# Substitutions in a minibinder against an Oceanospirillaceae DUF3630 protein

The surface covered by this binder lies on a DUF3630 family protein from Oceanospirillaceae. It consists mostly of strands and their surrounding loops, with many acidic side chains interspersed among aromatic rings, notably tryptophans.

Target sequence (possibly one domain of the protein): MTEHFPDIEIYIMKADPAAVRQWLQDALQQPLQTLKENAGSHHWQVQVKDNSMDIFLNENAEKNFASLWFKQNLTPWATDLDCGRAAHAALSSEVRCSDSGWQEEHDGDEPGWIKLIRGEEKPFDWV

Starting binder, helical and 80 residues long: SPELEREVRAELDKLRAQVRRAERNGASLAEMRRIDADLDALQDIVMARLVLHARRRFRGHVQVLLYNIEKLIREKEAAQ

Here is the predicted structure of the unmutated complex.
Amino acid sequence: MTEHFPDIEIYIMKADPAAVRQWLQDALQQPLQTLKENAGSHHWQVQVKDNSMDIFLNENAEKNFASLWFKQNLTPWATDLDCGRAAHAALSSEVRCSDSGWQEEHDGDEPGWIKLIRGEEKPFDWV
Amino acid sequence: SPELEREVRAELDKLRAQVRRAERNGASLAEMRRIDADLDALQDIVMARLVLHARRRFRGHVQVLLYNIEKLIREKEAAQ
Repeated sequence: MTEHFPDIEIYIMKADPAAVRQWLQDALQQPLQTLKENAGSHHWQVQVKDNSMDIFLNENAEKNFASLWFKQNLTPWATDLDCGRAAHAALSSEVRCSDSGWQEEHDGDEPGWIKLIRGEEKPFDWV
Repeated sequence: SPELEREVRAELDKLRAQVRRAERNGASLAEMRRIDADLDALQDIVMARLVLHARRRFRGHVQVLLYNIEKLIREKEAAQ
């Protein structure tokens, strides 16, 4: 059984908020409530069993990329990469995420990046 | 900003030390929940206010500490 990351973050090329919202509602089988929305920033909340999950979409997190952050990982995805795979499959957009798993007591080293594009997974340096 | 990154690093170092002391010596539930809340607030700052490379650097460090303190909390609650 793969241990879930405590949170998940992925980046989606030119994310359409409506498409992301619909994908997430389908994947989580729960309606998302919008708690706040302004200027390309979205805060959604969803109930998973007896717990709340906060989801943040920032359309302008980086040039051409939105960030999607699940503050509490109550998703079916254990890792950023698992989530990125699902996003790429559902949205067809290029997705970028960290390449390393969360590790207890991990120090110092920065994780690398993986891009998911046209059905392929490739490590790269995001500079 | 370099100033914000210094503040984040300082808070991270402080909270890391607190988690390590709780691991070695134990701590009350109240103290562990305060550490957890402080890490949660630090996470919000990292994810909302830092740029890509700093955000990535600090996200992992905060995650490890959140996992460790929440594990201690679960263990203490189970022992009660």

Every structure and binding effect described here came from a prediction model, so each is a plausible estimate and none was measured. Each step was made on, and compared with, the best design so far, called the template.

## Step 1: V64S

V64, in the binder's third helix, rested against target W102. Replacing it with serine left the predicted affinity about level, and the template stayed the same. S64 only grazed target W102, E104 and E105, which suggests that the valine contact had contributed little.

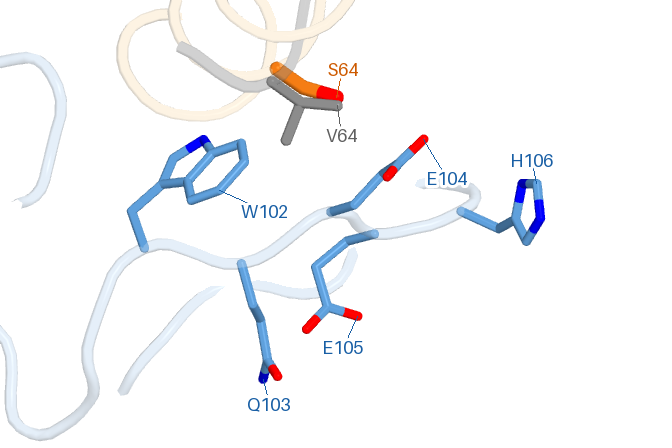
V64S near target W102, E104 and E105, with the old side chain in gray, the new one in orange and target residues in blue. The close-ups each come from a single predicted structure, whose polar contacts are dashed; a bond that most other predictions lack is treated as absent in the text.

## Step 2: M47L

In helix 2, M47 lay against target E9 and W69. The leucine variant scored far below the template and was dropped. L47 had no consistent partner, the binder shifted, and binder R55 lost its salt bridge to target E9. Hydrogen bonds from binder H53 and R56 to the target backbone also disappeared. Branched leucine probably could not reach where the longer, flexible methionine did.

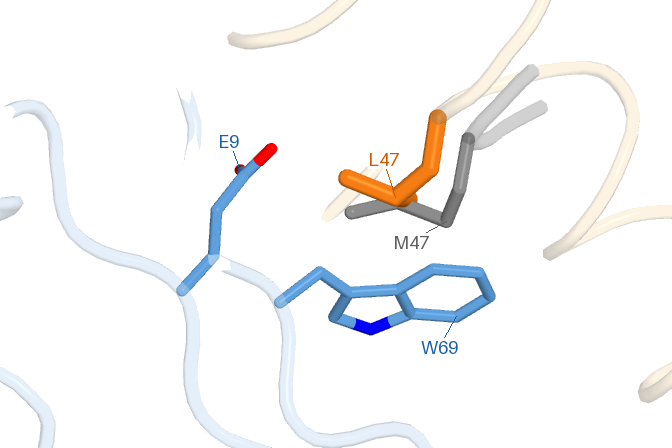
M47L beside target E9 and W69.

## Step 3: R57Y

R57 in helix 3 formed a salt bridge with target E110. Tyrosine brought a predicted gain, and R57Y was carried forward. Y57 had no persistent target contact at this stage. Elsewhere, binder R55 and R59 settled against target E9 and I8 respectively, while binder M47 lost touch with E9 and binder L52 with target Y11. These contacts do not clearly explain the gain, though the arginine may have favored a poorer seating.

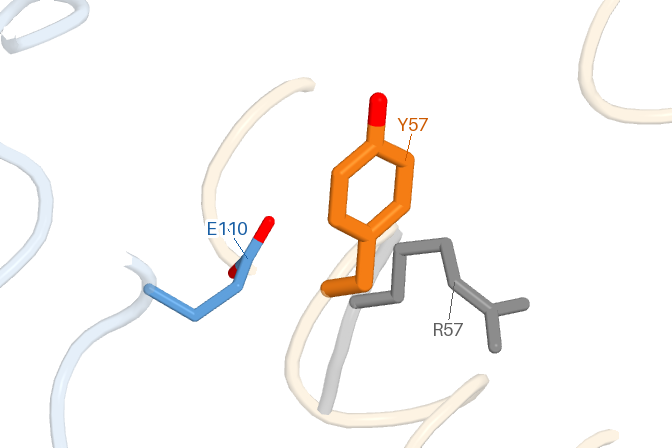
R57Y with target E110.

## Step 4: D40E and H53P

D40 in helix 2 paired with target K71, while H53, at the start of helix 3, lay against target W113 and hydrogen-bonded to it and to the W126 backbone. With both replaced, the modelled interaction got stronger, and the pair joined the template.

Neither new residue held a steady contact. However, binder L52, in the adjoining loop, regained target Y11 and a backbone hydrogen bond to E62, and binder R56 bonded to target S98. Proline often suits a helix's first turn and might have steadied this junction, but the effects of the two substitutions cannot be separated.

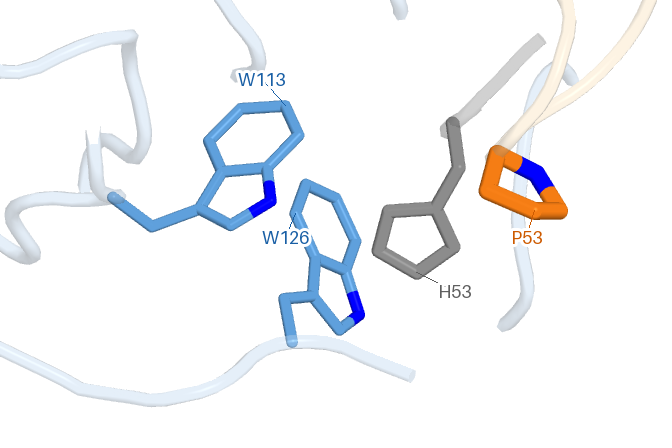
H53P near target W113 and W126.

## Step 5: D44W and Q63K

D44 in helix 2 made a salt bridge to target K71. Q63 in helix 3 touched target F5 and P6 and hydrogen-bonded to both the side chain and backbone of D7. The result was a large predicted loss, so neither substitution was kept.

W44 lay against target F56 and W69, and K63 against F5, P6 and W102, but both positions had given up their polar bonds. The new packing apparently did not compensate, although either substitution could have done most of the damage.

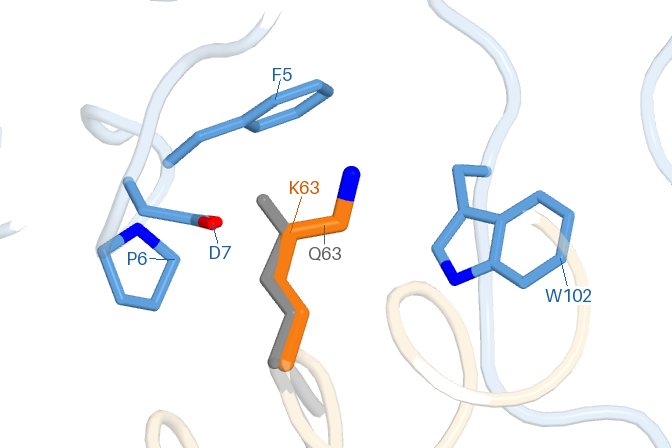
Q63K among target F5, P6, D7 and W102.

## Step 6: V64Y

Binder V64, still touching target W102, was enlarged to tyrosine. This variant scored about the same as the template and was not retained. Y64 extended to target Q103 and E104, and binder Y67 picked up W102. Together with the serine result, this suggests that size mattered little here.

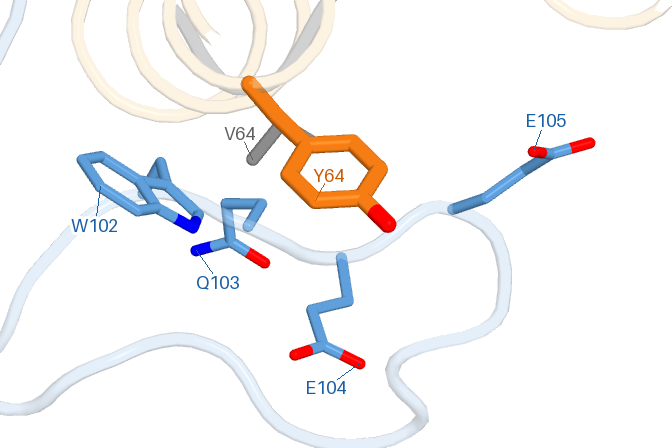
V64Y alongside target W102, Q103 and E104.

## Step 7: L66M

L66 in helix 3 leaned on target P6. Methionine made no appreciable difference to predicted binding, so leucine stayed. M66 kept the P6 contact, binder E40 gained a salt bridge to target K71, and binder R56 lost its bond to target S98. Those changes may have offset each other.

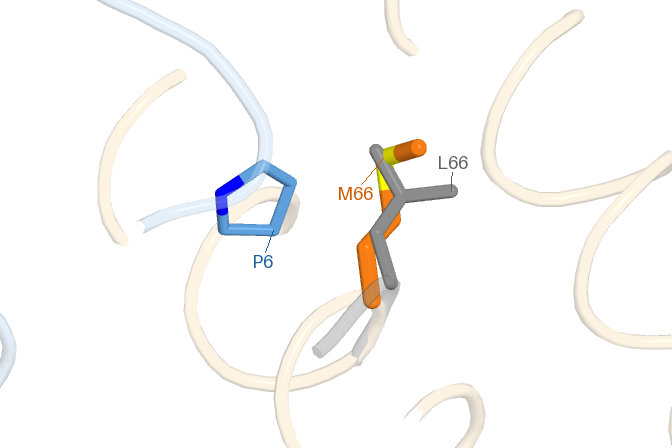
L66M next to target P6.

## Step 8: L66V

The same leucine against target P6 was next shortened to valine. This substitution was expected to enhance affinity and became part of the template. V66 still reached P6, and binder E40 paired with target K71, while binder Y57 lost a contact it had acquired with target E110.

The E40 bridge also appeared with methionine, so it is unlikely to be the whole explanation. Perhaps the smaller valine allowed that bridge without costing R56 its bond to target S98.

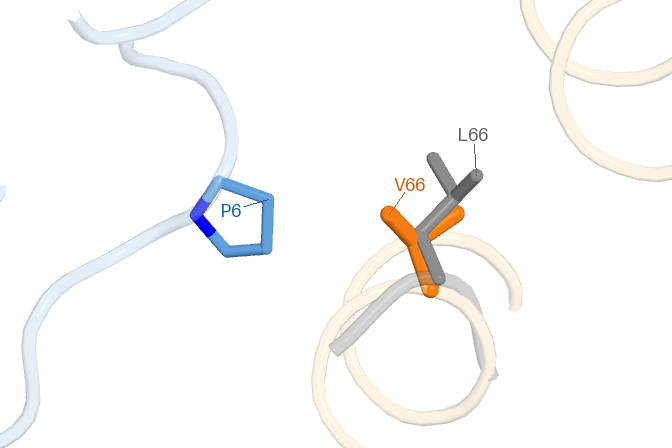
L66V next to target P6.

## Step 9: H61V

H61 in helix 3 sat against target W102. With valine there, the modelled interaction got weaker, and histidine was retained. V61 merely brushed target E105. Binder Y57, which by now touched W102, lost that contact, as did V64, and R56 lost its bond to target S98. Although binder Y67 gained contacts with target E3 and W102, histidine seemed to support a better arrangement around the tryptophan.

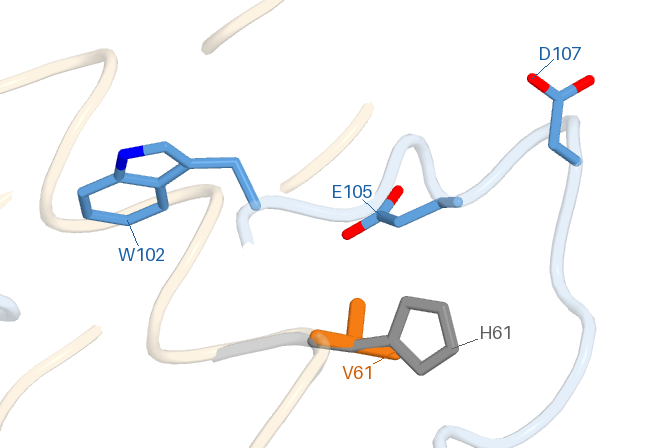
H61V with target W102, E105 and D107.

## Step 10: R9Q

Binder R9, in helix 1, had no regular partner on the target. Predicted affinity was essentially unchanged with glutamine, and the template stood. Q9 likewise made no lasting contact, as would be expected outside the interface, though binder R56 came to touch target E110.

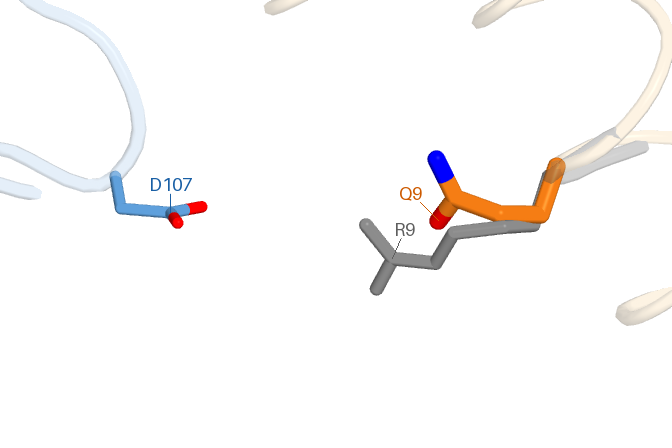
R9Q shown with target D107.

## Step 11: Y57R

This substitution restored the starting arginine in place of Y57, which lay against target W102. It scored far below the template and was discarded. R57 re-formed its salt bridge to target E110 and the binder moved. Despite some new contacts, binder E40 lost target K71 and binder Q43 lost target W69. In agreement with step 3, an attractive-looking charge pair may have pulled the binder away from a better overall fit.

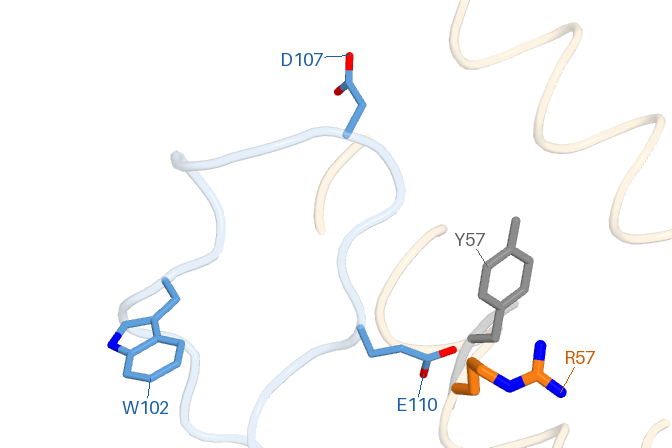
Y57R among target W102, D107 and E110.

## Step 12: Q63L

Binder Q63, which touched target F5 and P6 and hydrogen-bonded to D7, was now changed on its own. Leucine was expected to reduce affinity sharply and was not adopted. L63 contacted target F5, P6, D7 and W102, but its side chain could not hydrogen-bond, and binder R59 also lost its bond to the D7 backbone. Covering an aspartate without supplying a polar partner was probably costly.

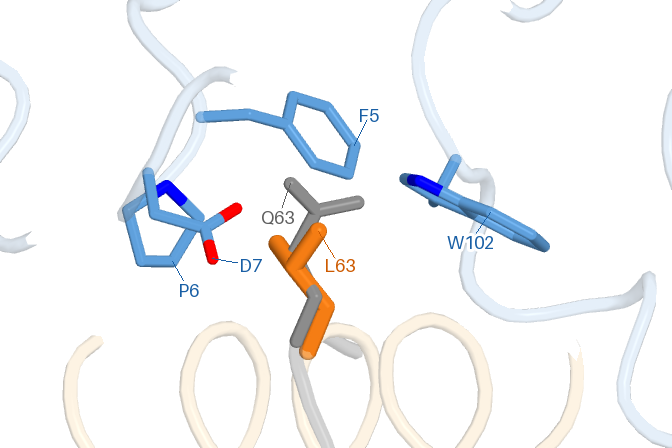
Q63L among target F5, P6, D7 and W102.

## Step 13: R59L

R59 in helix 3 formed salt bridges with target D7 and D80, hydrogen-bonded to the D7 backbone and lay along E9. Leucine produced a large predicted loss, leaving the template as it was. The binder could no longer be placed reliably, presumably because a short hydrocarbon side chain could not satisfy this acidic cluster.

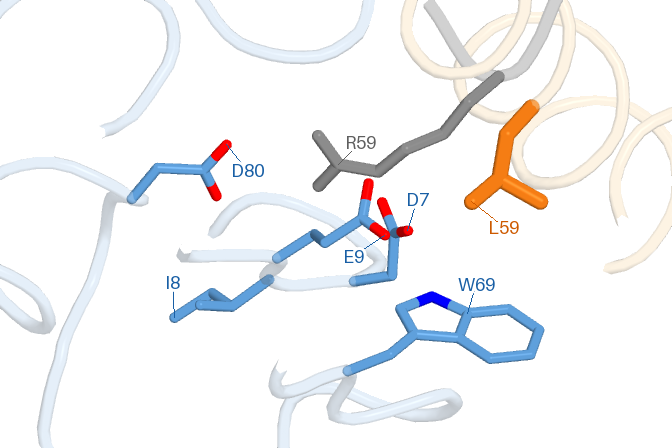
R59L with target D7, E9 and D80.

## Step 14: R59E

Glutamate reversed the charge of the same arginine that bridged target D7 and D80. The modelled interaction again became much weaker, and R59 stayed. No trustworthy binding geometry emerged. Repulsion between carboxylates is plausible, although the leucine result suggests that losing arginine was damaging enough by itself.

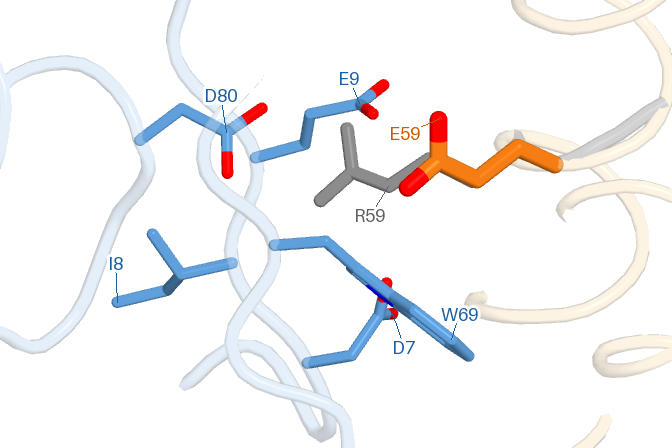
R59E laid onto the template's pose, with target D7, E9 and D80.

## Step 15: R9K

Binder R9, still without a steady target contact, was exchanged for lysine. The variant scored level with the template and was not carried forward. K9 found no partner either, and since neutral glutamine behaved similarly, positive charge appeared unnecessary here.

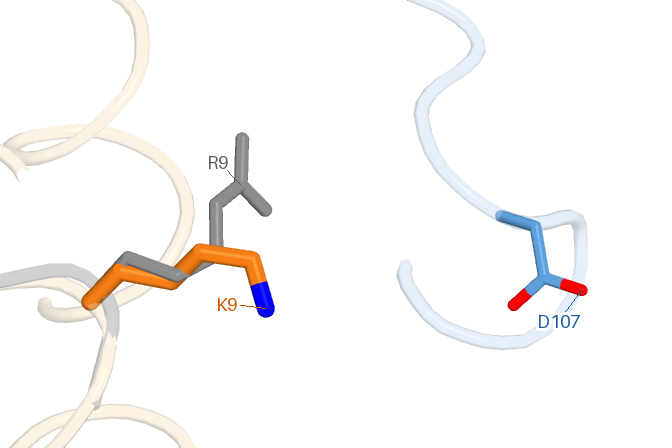
R9K shown with target D107.

## Step 16: M47I and R55H

M47 in helix 2 touched target W69, and R55 in helix 3 made a salt bridge with target E9. Together the substitutions gave a large predicted loss and were rejected. The binder's position was too uncertain to assign contacts. Isoleucine may have shared leucine's difficulty at position 47, and histidine is shorter than arginine and mostly uncharged, but their separate contributions are unknown.

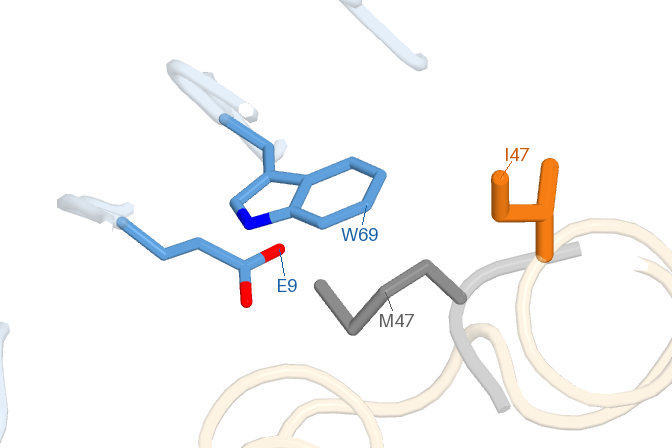
M47I beside target E9 and W69.

## The resulting design

The best design was the template from step 8, carrying D40E, H53P, R57Y and L66V. It scored far above the start, and its interface was predicted with confidence.

Final sequence: SPELEREVRAELDKLRAQVRRAERNGASLAEMRRIDADLEALQDIVMARLVLPARRYFRGHVQVLVYNIEKLIREKEAAQ

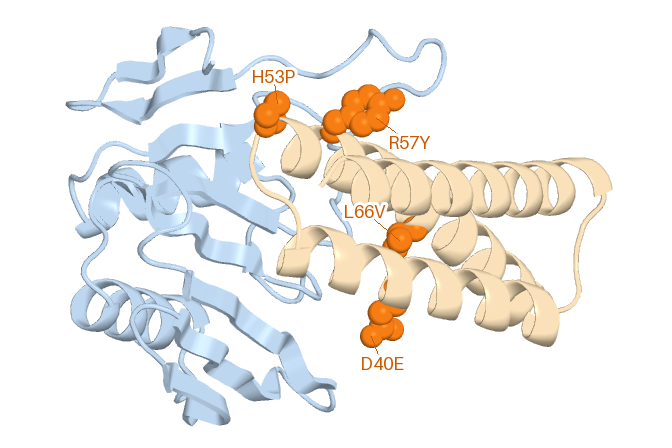
The final complex, with the target in pale blue, the binder in pale orange and side chains that differ from the start as orange spheres.

## What this target wants from a binder

The predictions favored precise polar partners for the target's acidic patch: arginine at binder position 59 for D7 and D80, and glutamine at 63 to hydrogen-bond with D7. Binder R55 paired with target E9, and acids at 40 and 44 with target K71, although those positions were never changed alone.

Around these, the models preferred flexible methionine at 47 against target W69, compact valine at 66 against P6, and tyrosine at 57 with histidine at 61 against W102. Binder L52 and R56, both unvaried, covered the area around target W113, with proline accepted at 53. Positions 9 and 64 tolerated each replacement tried.

The predictions argued against removing R59, or placing leucine at 47 or 63, valine at 61 or arginine at 57, even though that arginine offered a salt bridge to target E110.